Biochemist: The site on this target, a PTS EIIA type-1 domain-containing protein, mixes exposed hydrophobic side chains with acidic ones. How does a binder cover the greasy parts without stranding a charge away from water? We have a helical minibinder of 74 residues to work from.

The target sequence is: MAAQLSEARASIPIRRVICPSGPLLPLPQVPDPVFAGLMMGDGLAIEPLSSTLIAPCDGVISQLARTHHALTLTAANGAQILLHIGIDTVQLGGAGFTALVAQGDSVRQGQALIEVDLDAVARQATSLISMLVIANGEHYQLDERASGLAQAGQTPLLRLHAMHATTT

The starting binder is: SRAALVRRLRALIAGIAGMNAEERLGVVRKVHPELVKHMPNEESAEEALDEVRGMLRPEEVELLRKAIRYHYRI

Computed backbone of the complex, before any changes:
Amino acid sequence: MAAQLSEARASIPIRRVICPSGPLLPLPQVPDPVFAGLMMGDGLAIEPLSSTLIAPCDGVISQLARTHHALTLTAANGAQILLHIGIDTVQLGGAGFTALVAQGDSVRQGQALIEVDLDAVARQATSLISMLVIANGEHYQLDERASGLAQAGQTPLLRLHAMHATTT
Amino acid sequence: SRAALVRRLRALIAGIAGMNAEERLGVVRKVHPELVKHMPNEESAEEALDEVRGMLRPEEVELLRKAIRYHYRI
Repeated sequence: MAAQLSEARASIPIRRVICPSGPLLPLPQVPDPVFAGLMMGDGLAIEPLSSTLIAPCDGVISQLARTHHALTLTAANGAQILLHIGIDTVQLGGAGFTALVAQGDSVRQGQALIEVDLDAVARQATSLISMLVIANGEHYQLDERASGLAQAGQTPLLRLHAMHATTT
Repeated sequence: SRAALVRRLRALIAGIAGMNAEERLGVVRKVHPELVKHMPNEESAEEALDEVRGMLRPEEVELLRKAIRYHYRI
């Protein structure tokens, strides 16, 4: 139905994840059944061509993995965005990942979050395919999903529409 | 409380036996956030999952166990 078309547009465009450029792919094509099954949330994935994870939008780093392979960014509309670098990369124990931010930090769209030694990670990880998912996605409608090749700082990846915005 | 969570999980899972694979995955997706929302750590979430595992297929339990691990090890 088109009921969401007339609602207030408390939406946040999500731009770029992980590496500023690279092919985008749908989550069901990710070689990990948890992510492919949308168990961590709906979103999209990227095959990274460069080594810097950047913030897809303004927000607060609400969680940072001890091994620096993943983090959660909480956006102004309350969306909890999980950014996960590679597949099975927790198993690297932090090798190849350098966090540039800490839990609790406020960040701006495009701000560098994690540097990745792509060669080191590629040697040991199941895949470099990385994911952006909305962990609390039942509160949001996702649309305008990008496909093809993403360009750093420019390609809108998707749009989130809050279904119950943080109105008082 | 844990007992209240387990009752909610059983209610979410009720009727799953008659569902096709896609419908079952939809239910399994709802179970995961309930587990991690209310449990303070990975061990507690796995214990709560164990209380309802008899209502699920082994592959669904394994999927949930992996998702729990991903959640608490971020």

Structural biologist: Every structure and every effect on binding discussed here comes from computation, not from measurement. In the starting model, the binder's second and fourth helices meet around the target's M39, a loop residue touched by V28, H32, L63, L64 and A67. Binder R29 hydrogen-bonds to the backbone of target G37. Binder Y70 lies against the target's V34, F35 and M40 and hydrogen-bonds to its D32. At the binder's tail, I74 reaches target A65, A70 and L82.

Biochemist: Take that design as the reference, to be replaced whenever a mutant improves on it. What does H32F do in the binder's second helix?

Structural biologist: It makes binding more likely, by the model. The histidine touches only target M39, while phenylalanine reaches both M39 and M40. Methionines pack well against aromatic faces, so a wholly nonpolar ring probably suits them better. Nearby, binder V28 leaves M39, R29 trades its hydrogen bond for packing, and K66 gains a salt bridge to target D32. This mutant becomes the reference.

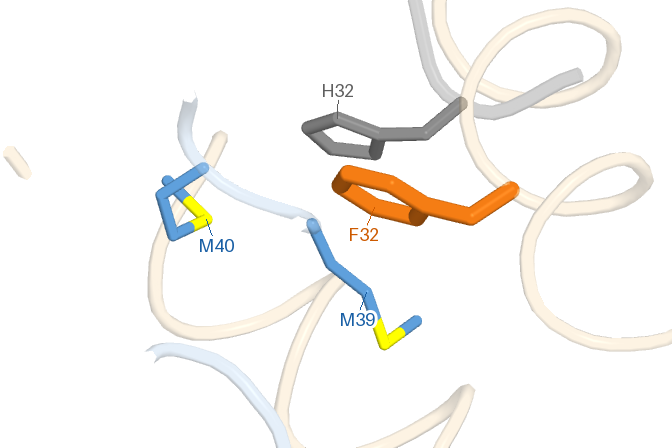
H32F beside target M39 and M40, with the old side chain in gray, the new one in orange and target residues in blue. These views use one predicted model apiece and draw its polar contacts as dashes; a bond that most other predictions lack is treated as absent in the text.

Biochemist: What about E59S, in the fourth helix?

Structural biologist: The model rates that mutant less likely to bind. Neither glutamate nor serine has a lasting contact with the target. Elsewhere, binder Y70 loses a contact it has with target H84, while R29 recovers its hydrogen bond. Serine may support the helix less well, but the contacts offer no clear explanation.

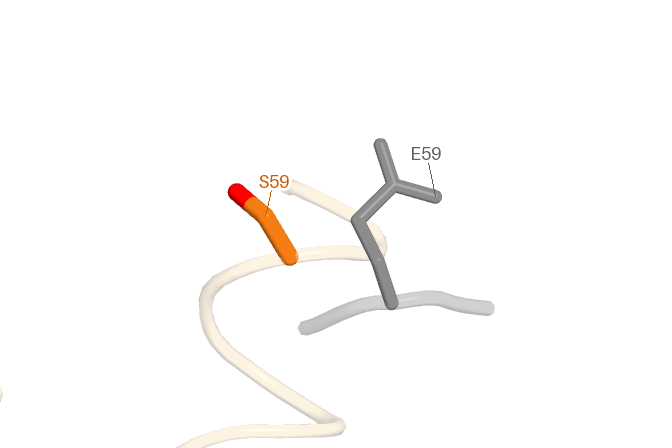
E59S, with no target residue near enough to be drawn.

Biochemist: And Y70Q, further along that helix?

Structural biologist: Binding becomes much less likely, and the model cannot place the binder reliably. In the reference, the tyrosine hydrogen-bonds to target D32 and packs against V34, F35, M40 and H84. Glutamine can also donate a hydrogen bond, but it presumably cannot replace the broad ring that covers this patch.

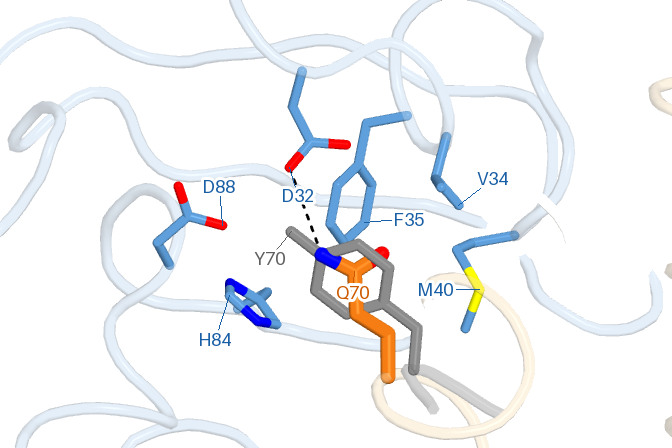
Y70Q with target D32, V34, F35, M40, H84 and D88.

Biochemist: How does the combination F32M/L63A/L64F/K66Y fare?

Structural biologist: It is far less likely to bind, by the model, and has no dependable docked position. In the reference, binder F32 covers the two methionines, L63 sits on target P33, V34 and M39, L64 grazes M39, and K66 pairs with target D32 and D88. Removing a ring, shortening a leucine and losing a charge could each hurt, and the blame cannot be divided among four simultaneous substitutions.

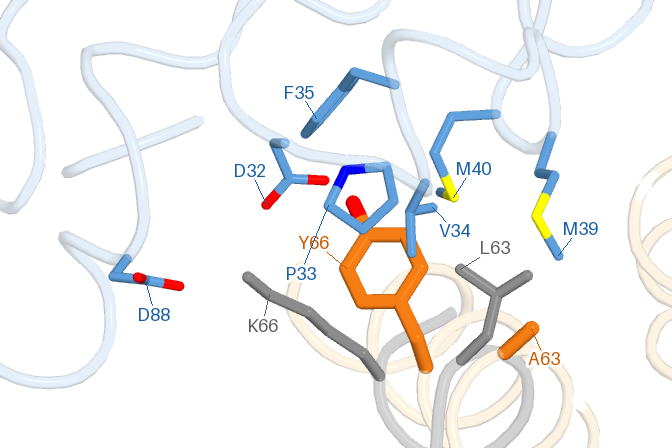
K66Y and L63A, laid onto the earlier design's pose, with target D32, P33, V34, F35, M39, M40 and D88.

Biochemist: What happens with Y70F?

Structural biologist: The predicted chance of binding falls sharply. Phenylalanine still packs against target D32, F35, M40 and H84, but the hydrogen bond to D32 goes, as does the V34 contact. I infer that covering an aspartate without offering it a partner is costly. Together with the glutamine result, this suggests that the position needs both ring and hydroxyl.

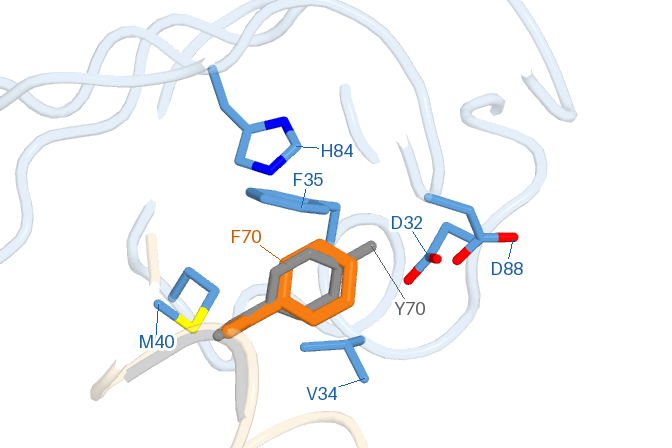
Y70F with target D32, V34, F35, M40, H84 and D88.

Biochemist: Suppose the binder takes L63Y.

Structural biologist: Then it is much less likely to bind, according to the model. Tyrosine touches the same target residues as leucine, P33, V34 and M39, and binder R29 even regains its hydrogen bond. The contacts therefore don't account for the drop. Perhaps a long, flat ring fits this nonpolar spot less snugly than leucine does.

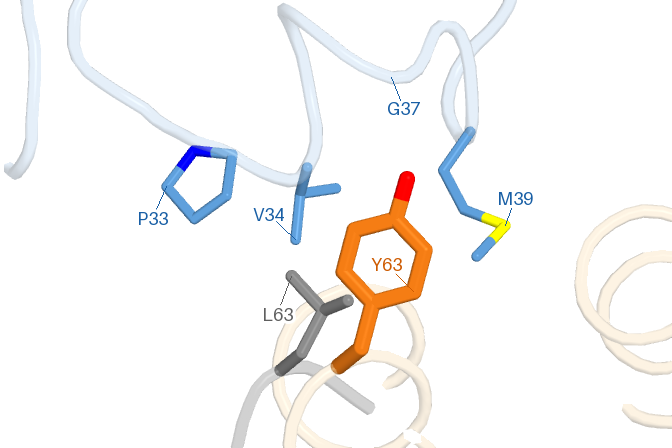
L63Y with target P33, V34, G37 and M39.

Biochemist: What of I74T, at the tail?

Structural biologist: By the model, binding is less likely. In the reference, isoleucine lies against target A70, L71 and L82, on the strands. Threonine keeps A70 and L82 but loses L71. It is smaller and carries a hydroxyl, which probably makes it a poorer cover for this hydrophobic surface.

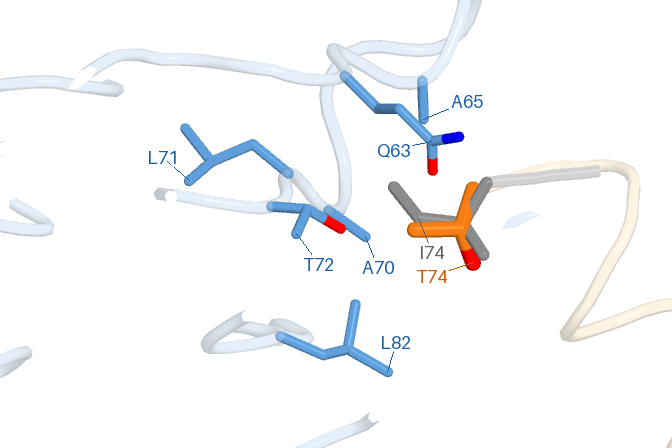
I74T with target Q63, A65, A70, L71, T72 and L82.

Biochemist: And F32D in the binder?

Structural biologist: That mutant is far less likely to bind, and the model finds no convincing arrangement for the pair. The ring that covers target M39 and M40 gives way to a short carboxylate. Methionines offer little to compensate a charge for lost water, so the result fits a preference for nonpolar packing here.

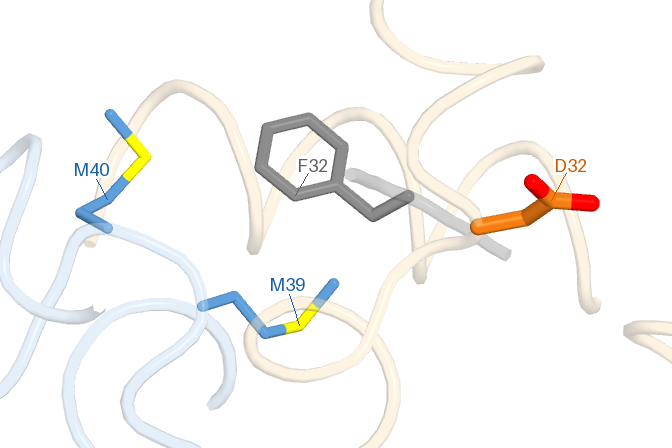
F32D, laid onto the earlier design's pose, with target M39 and M40.

Biochemist: How about L5V/L9S/P33R/V52I, spread over the binder's first three helices?

Structural biologist: Together they make the binder more likely to bind, by the model. Positions 5, 9 and 52 have no persistent target contact before or after. Neither does the binder's P33, but arginine in its place forms a salt bridge with target E138. Meanwhile binder V28 returns to M39, R29 hydrogen-bonds to the G37 backbone again, and K66 loses both salt bridges. The new charge pair is a plausible contributor, though no substitution is tested alone. All four carry forward in the new reference.

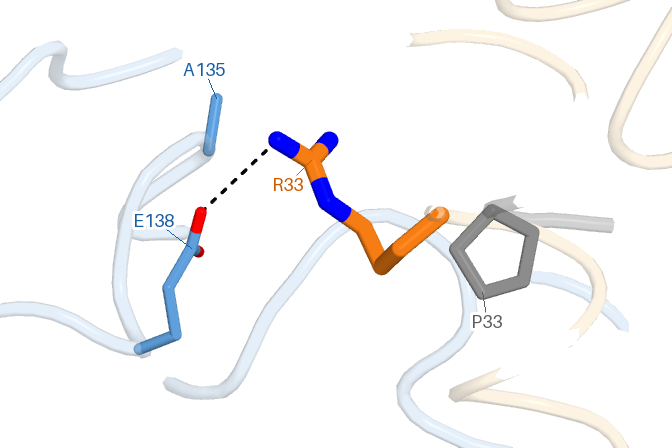
P33R with target A135 and E138.

Biochemist: What does L25W/F32W/A67H/I74S do to that reference?

Structural biologist: It leaves binding much less likely, with no trustworthy complex in the model. Beforehand, binder L25 brushes target G37, F32 and A67 pack against M39, and I74 rests on L82. Three side chains grow, two of them right beside M39, and the tail turns polar. Crowding and lost hydrophobic contact are both possible, but cannot be told apart.

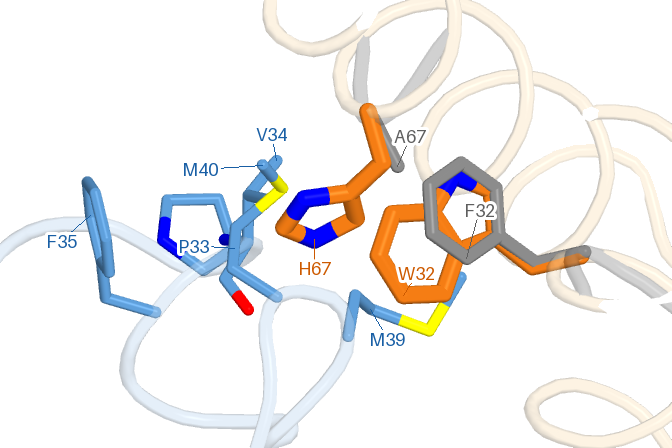
A67H and F32W, laid onto the earlier design's pose, with target P33, V34, F35, M39 and M40.

Biochemist: And L25A/R29E/L63N/A67F?

Structural biologist: The model judges it far less likely to bind and settles on no reliable pose. Besides trimming L25, the set reverses the charge of R29, whose side chain can donate a hydrogen bond to target G37 as glutamate cannot. It also puts an amide where L63 meets nonpolar residues, and a ring where little A67 meets M39. Any of these might be responsible.

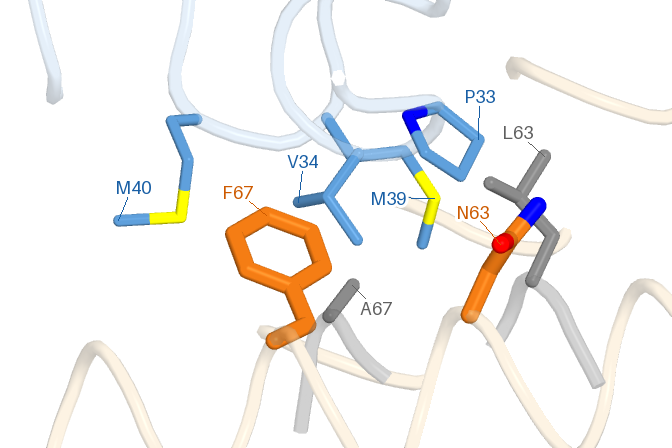
A67F and L63N with target P33, V34, M39 and M40.

Biochemist: What does L64F do by itself in the binder?

Structural biologist: The modelled likelihood of binding is about the same. Leucine packs against target M39, whereas phenylalanine only skims it, and binder I74 picks up target A65. The position seems to tolerate a ring without profiting from it. That hints that L64F is not the main trouble in F32M/L63A/L64F/K66Y, although the background differs. The reference keeps leucine.

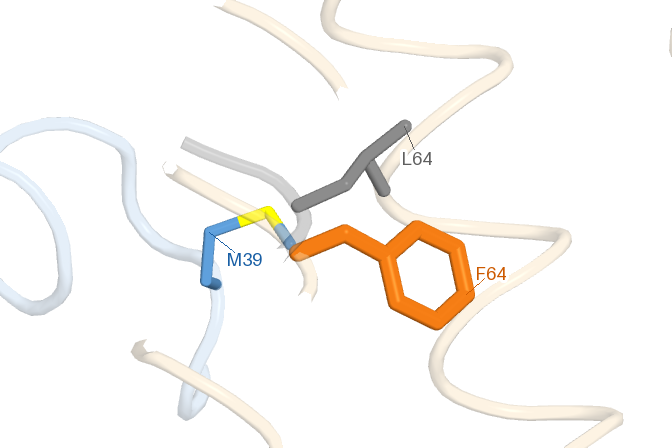
L64F beside target M39.

Biochemist: What about H71Y, in the fourth helix?

Structural biologist: It is neither more nor less likely to bind to any clear degree, by the model. Both rings make only glancing contact with target M40. Unlike position 32, this one apparently lies too far toward the edge for the change of ring to matter, and histidine stays.

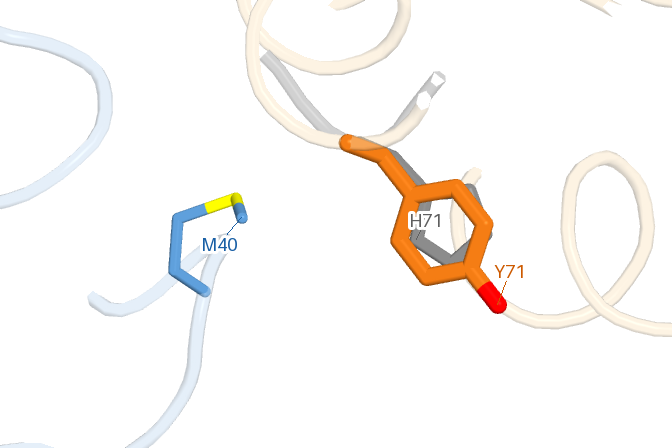
H71Y beside target M40.

Biochemist: How does L63Y behave in the present reference?

Structural biologist: It is less likely to bind here too, though the predicted loss is smaller than before. Tyrosine keeps the contacts with target P33, V34 and M39 and adds a hydrogen bond to the P33 backbone, while binder L64 loses M39. So an extra hydrogen bond does not guarantee a gain. Leucine wins in both backgrounds, possibly through its shape.

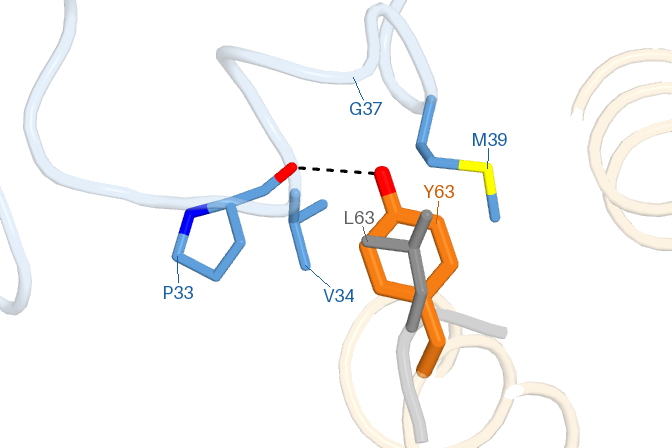
L63Y with target P33, V34, G37 and M39.

Biochemist: What comes of R29Y/L63I/A67M/I74L?

Structural biologist: Binding is much less likely, by the model, and the binder shifts on the target. L74 now spreads across target Q63, A65, A70, L71 and L82, with a backbone hydrogen bond to H69. M67 reaches V34, and K66 regains its salt bridges. But Y29 lacks the hydrogen bond to G37, I63 misses V34, and binder V28, F32 and L64 all come off M39. My reading is that gains at the tail cannot repay a loosened grip on that methionine, whichever substitution causes the shift.

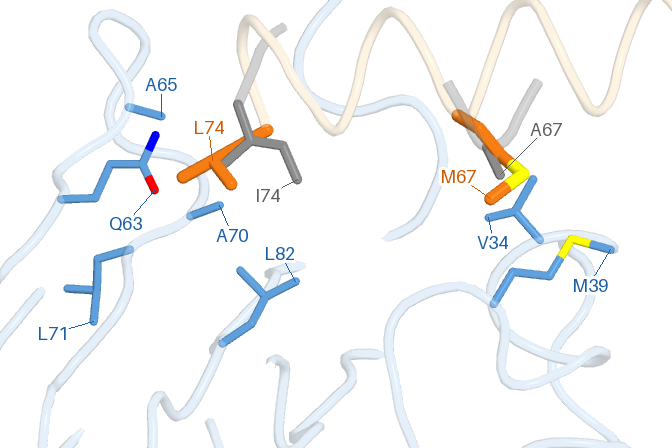
I74L and A67M with target V34, M39, Q63, A65, A70, L71 and L82.

Biochemist: And K66I, in the fourth helix?

Structural biologist: The model makes it less likely to bind. Lysine and isoleucine both pack against target V34, and this reference has no K66 salt bridge to lose, so the contacts leave the result unexplained. A positive charge near target D32 and D88 may help even without a steady pairing.

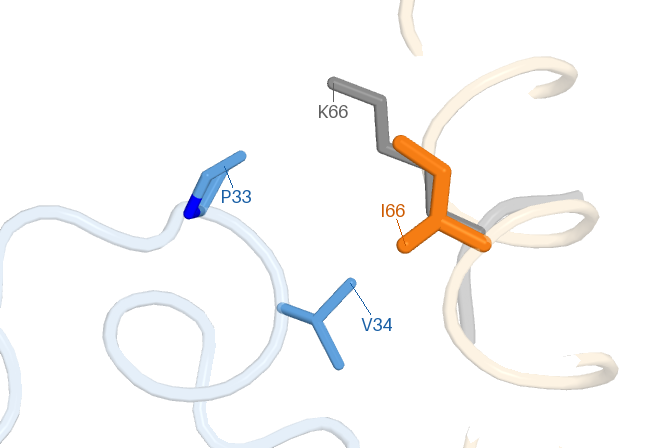
K66I with target P33 and V34.

Biochemist: What does R73A do, at the end of that helix?

Structural biologist: This mutant is more likely to bind, by the model. Arginine has no stable target contact, while alanine lightly touches target A65, H69 and V90, and neighbouring I74 gains target Q63. Removing a long, charged side chain may let the helix end settle closer. It becomes the reference.

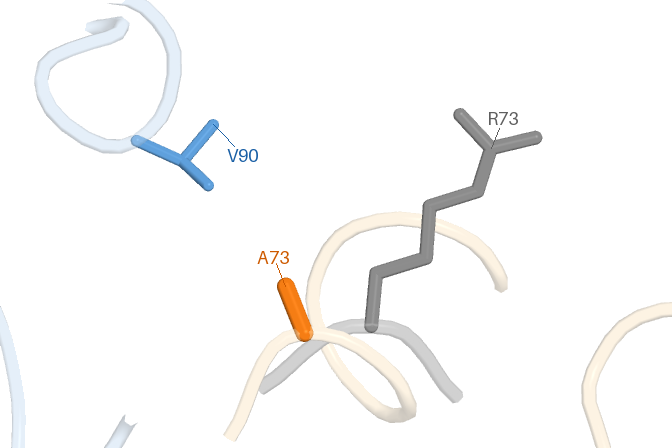
R73A near target V90.

Biochemist: And E47R, in the third helix?

Structural biologist: The predicted chance of binding is essentially unchanged. Neither residue holds a contact with the target, and the only difference is that binder L25 slips off target G37. Charge at this position appears to matter little, so glutamate stays.

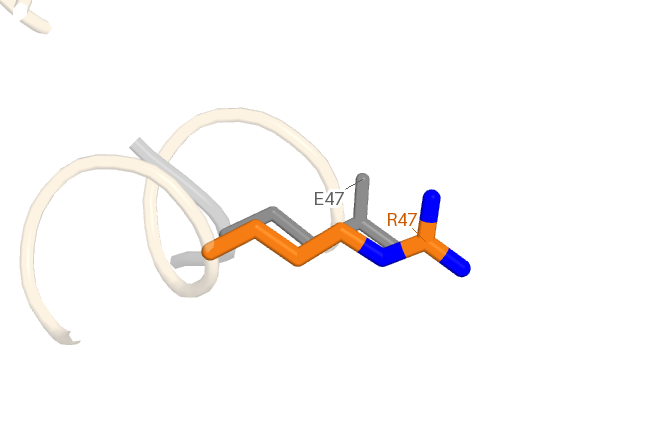
E47R, with no target residue near enough to be drawn.

Biochemist: Which design comes out best overall?

Structural biologist: The one carrying L5V/L9S/H32F/P33R/V52I/R73A. By the model it is much more likely to bind than the start, and its interface is confidently predicted.

Its sequence is: SRAAVVRRSRALIAGIAGMNAEERLGVVRKVFRELVKHMPNEESAEEALDEIRGMLRPEEVELLRKAIRYHYAI

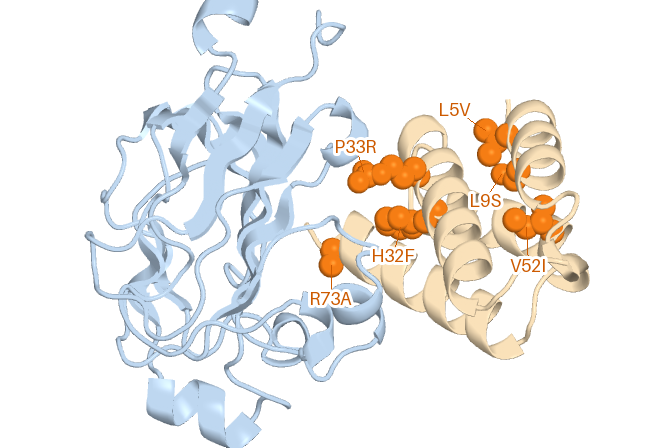
The whole final complex, with the target in pale blue, the binder in pale orange and side chains that differ from the start as orange spheres.

Biochemist: So what does this target want from a binder?

Structural biologist: The predictions favor a hydrophobic collar around target M39, made of binder V28, F32, L63, L64 and A67. Position 32 does best with phenylalanine, which also covers M40, and position 63 with leucine against target P33 and V34. Position 70 calls for tyrosine, with its ring on V34, F35 and M40 and its hydroxyl available to target D32. Around that core, they favor lysine over isoleucine at 66, a small residue at 73 and a hydrophobic one at 74 against target L82. The best design also keeps R29 bonded to the G37 backbone. R33 may help, but its salt bridge to target E138 is not among the final contacts.

The things to avoid, by the model, are a carboxylate against the methionines, tyrosine at 63, loss of either ring or hydroxyl at 70, a polar residue at 74, and combinations that pull the binder off M39 for the sake of contacts at the edge.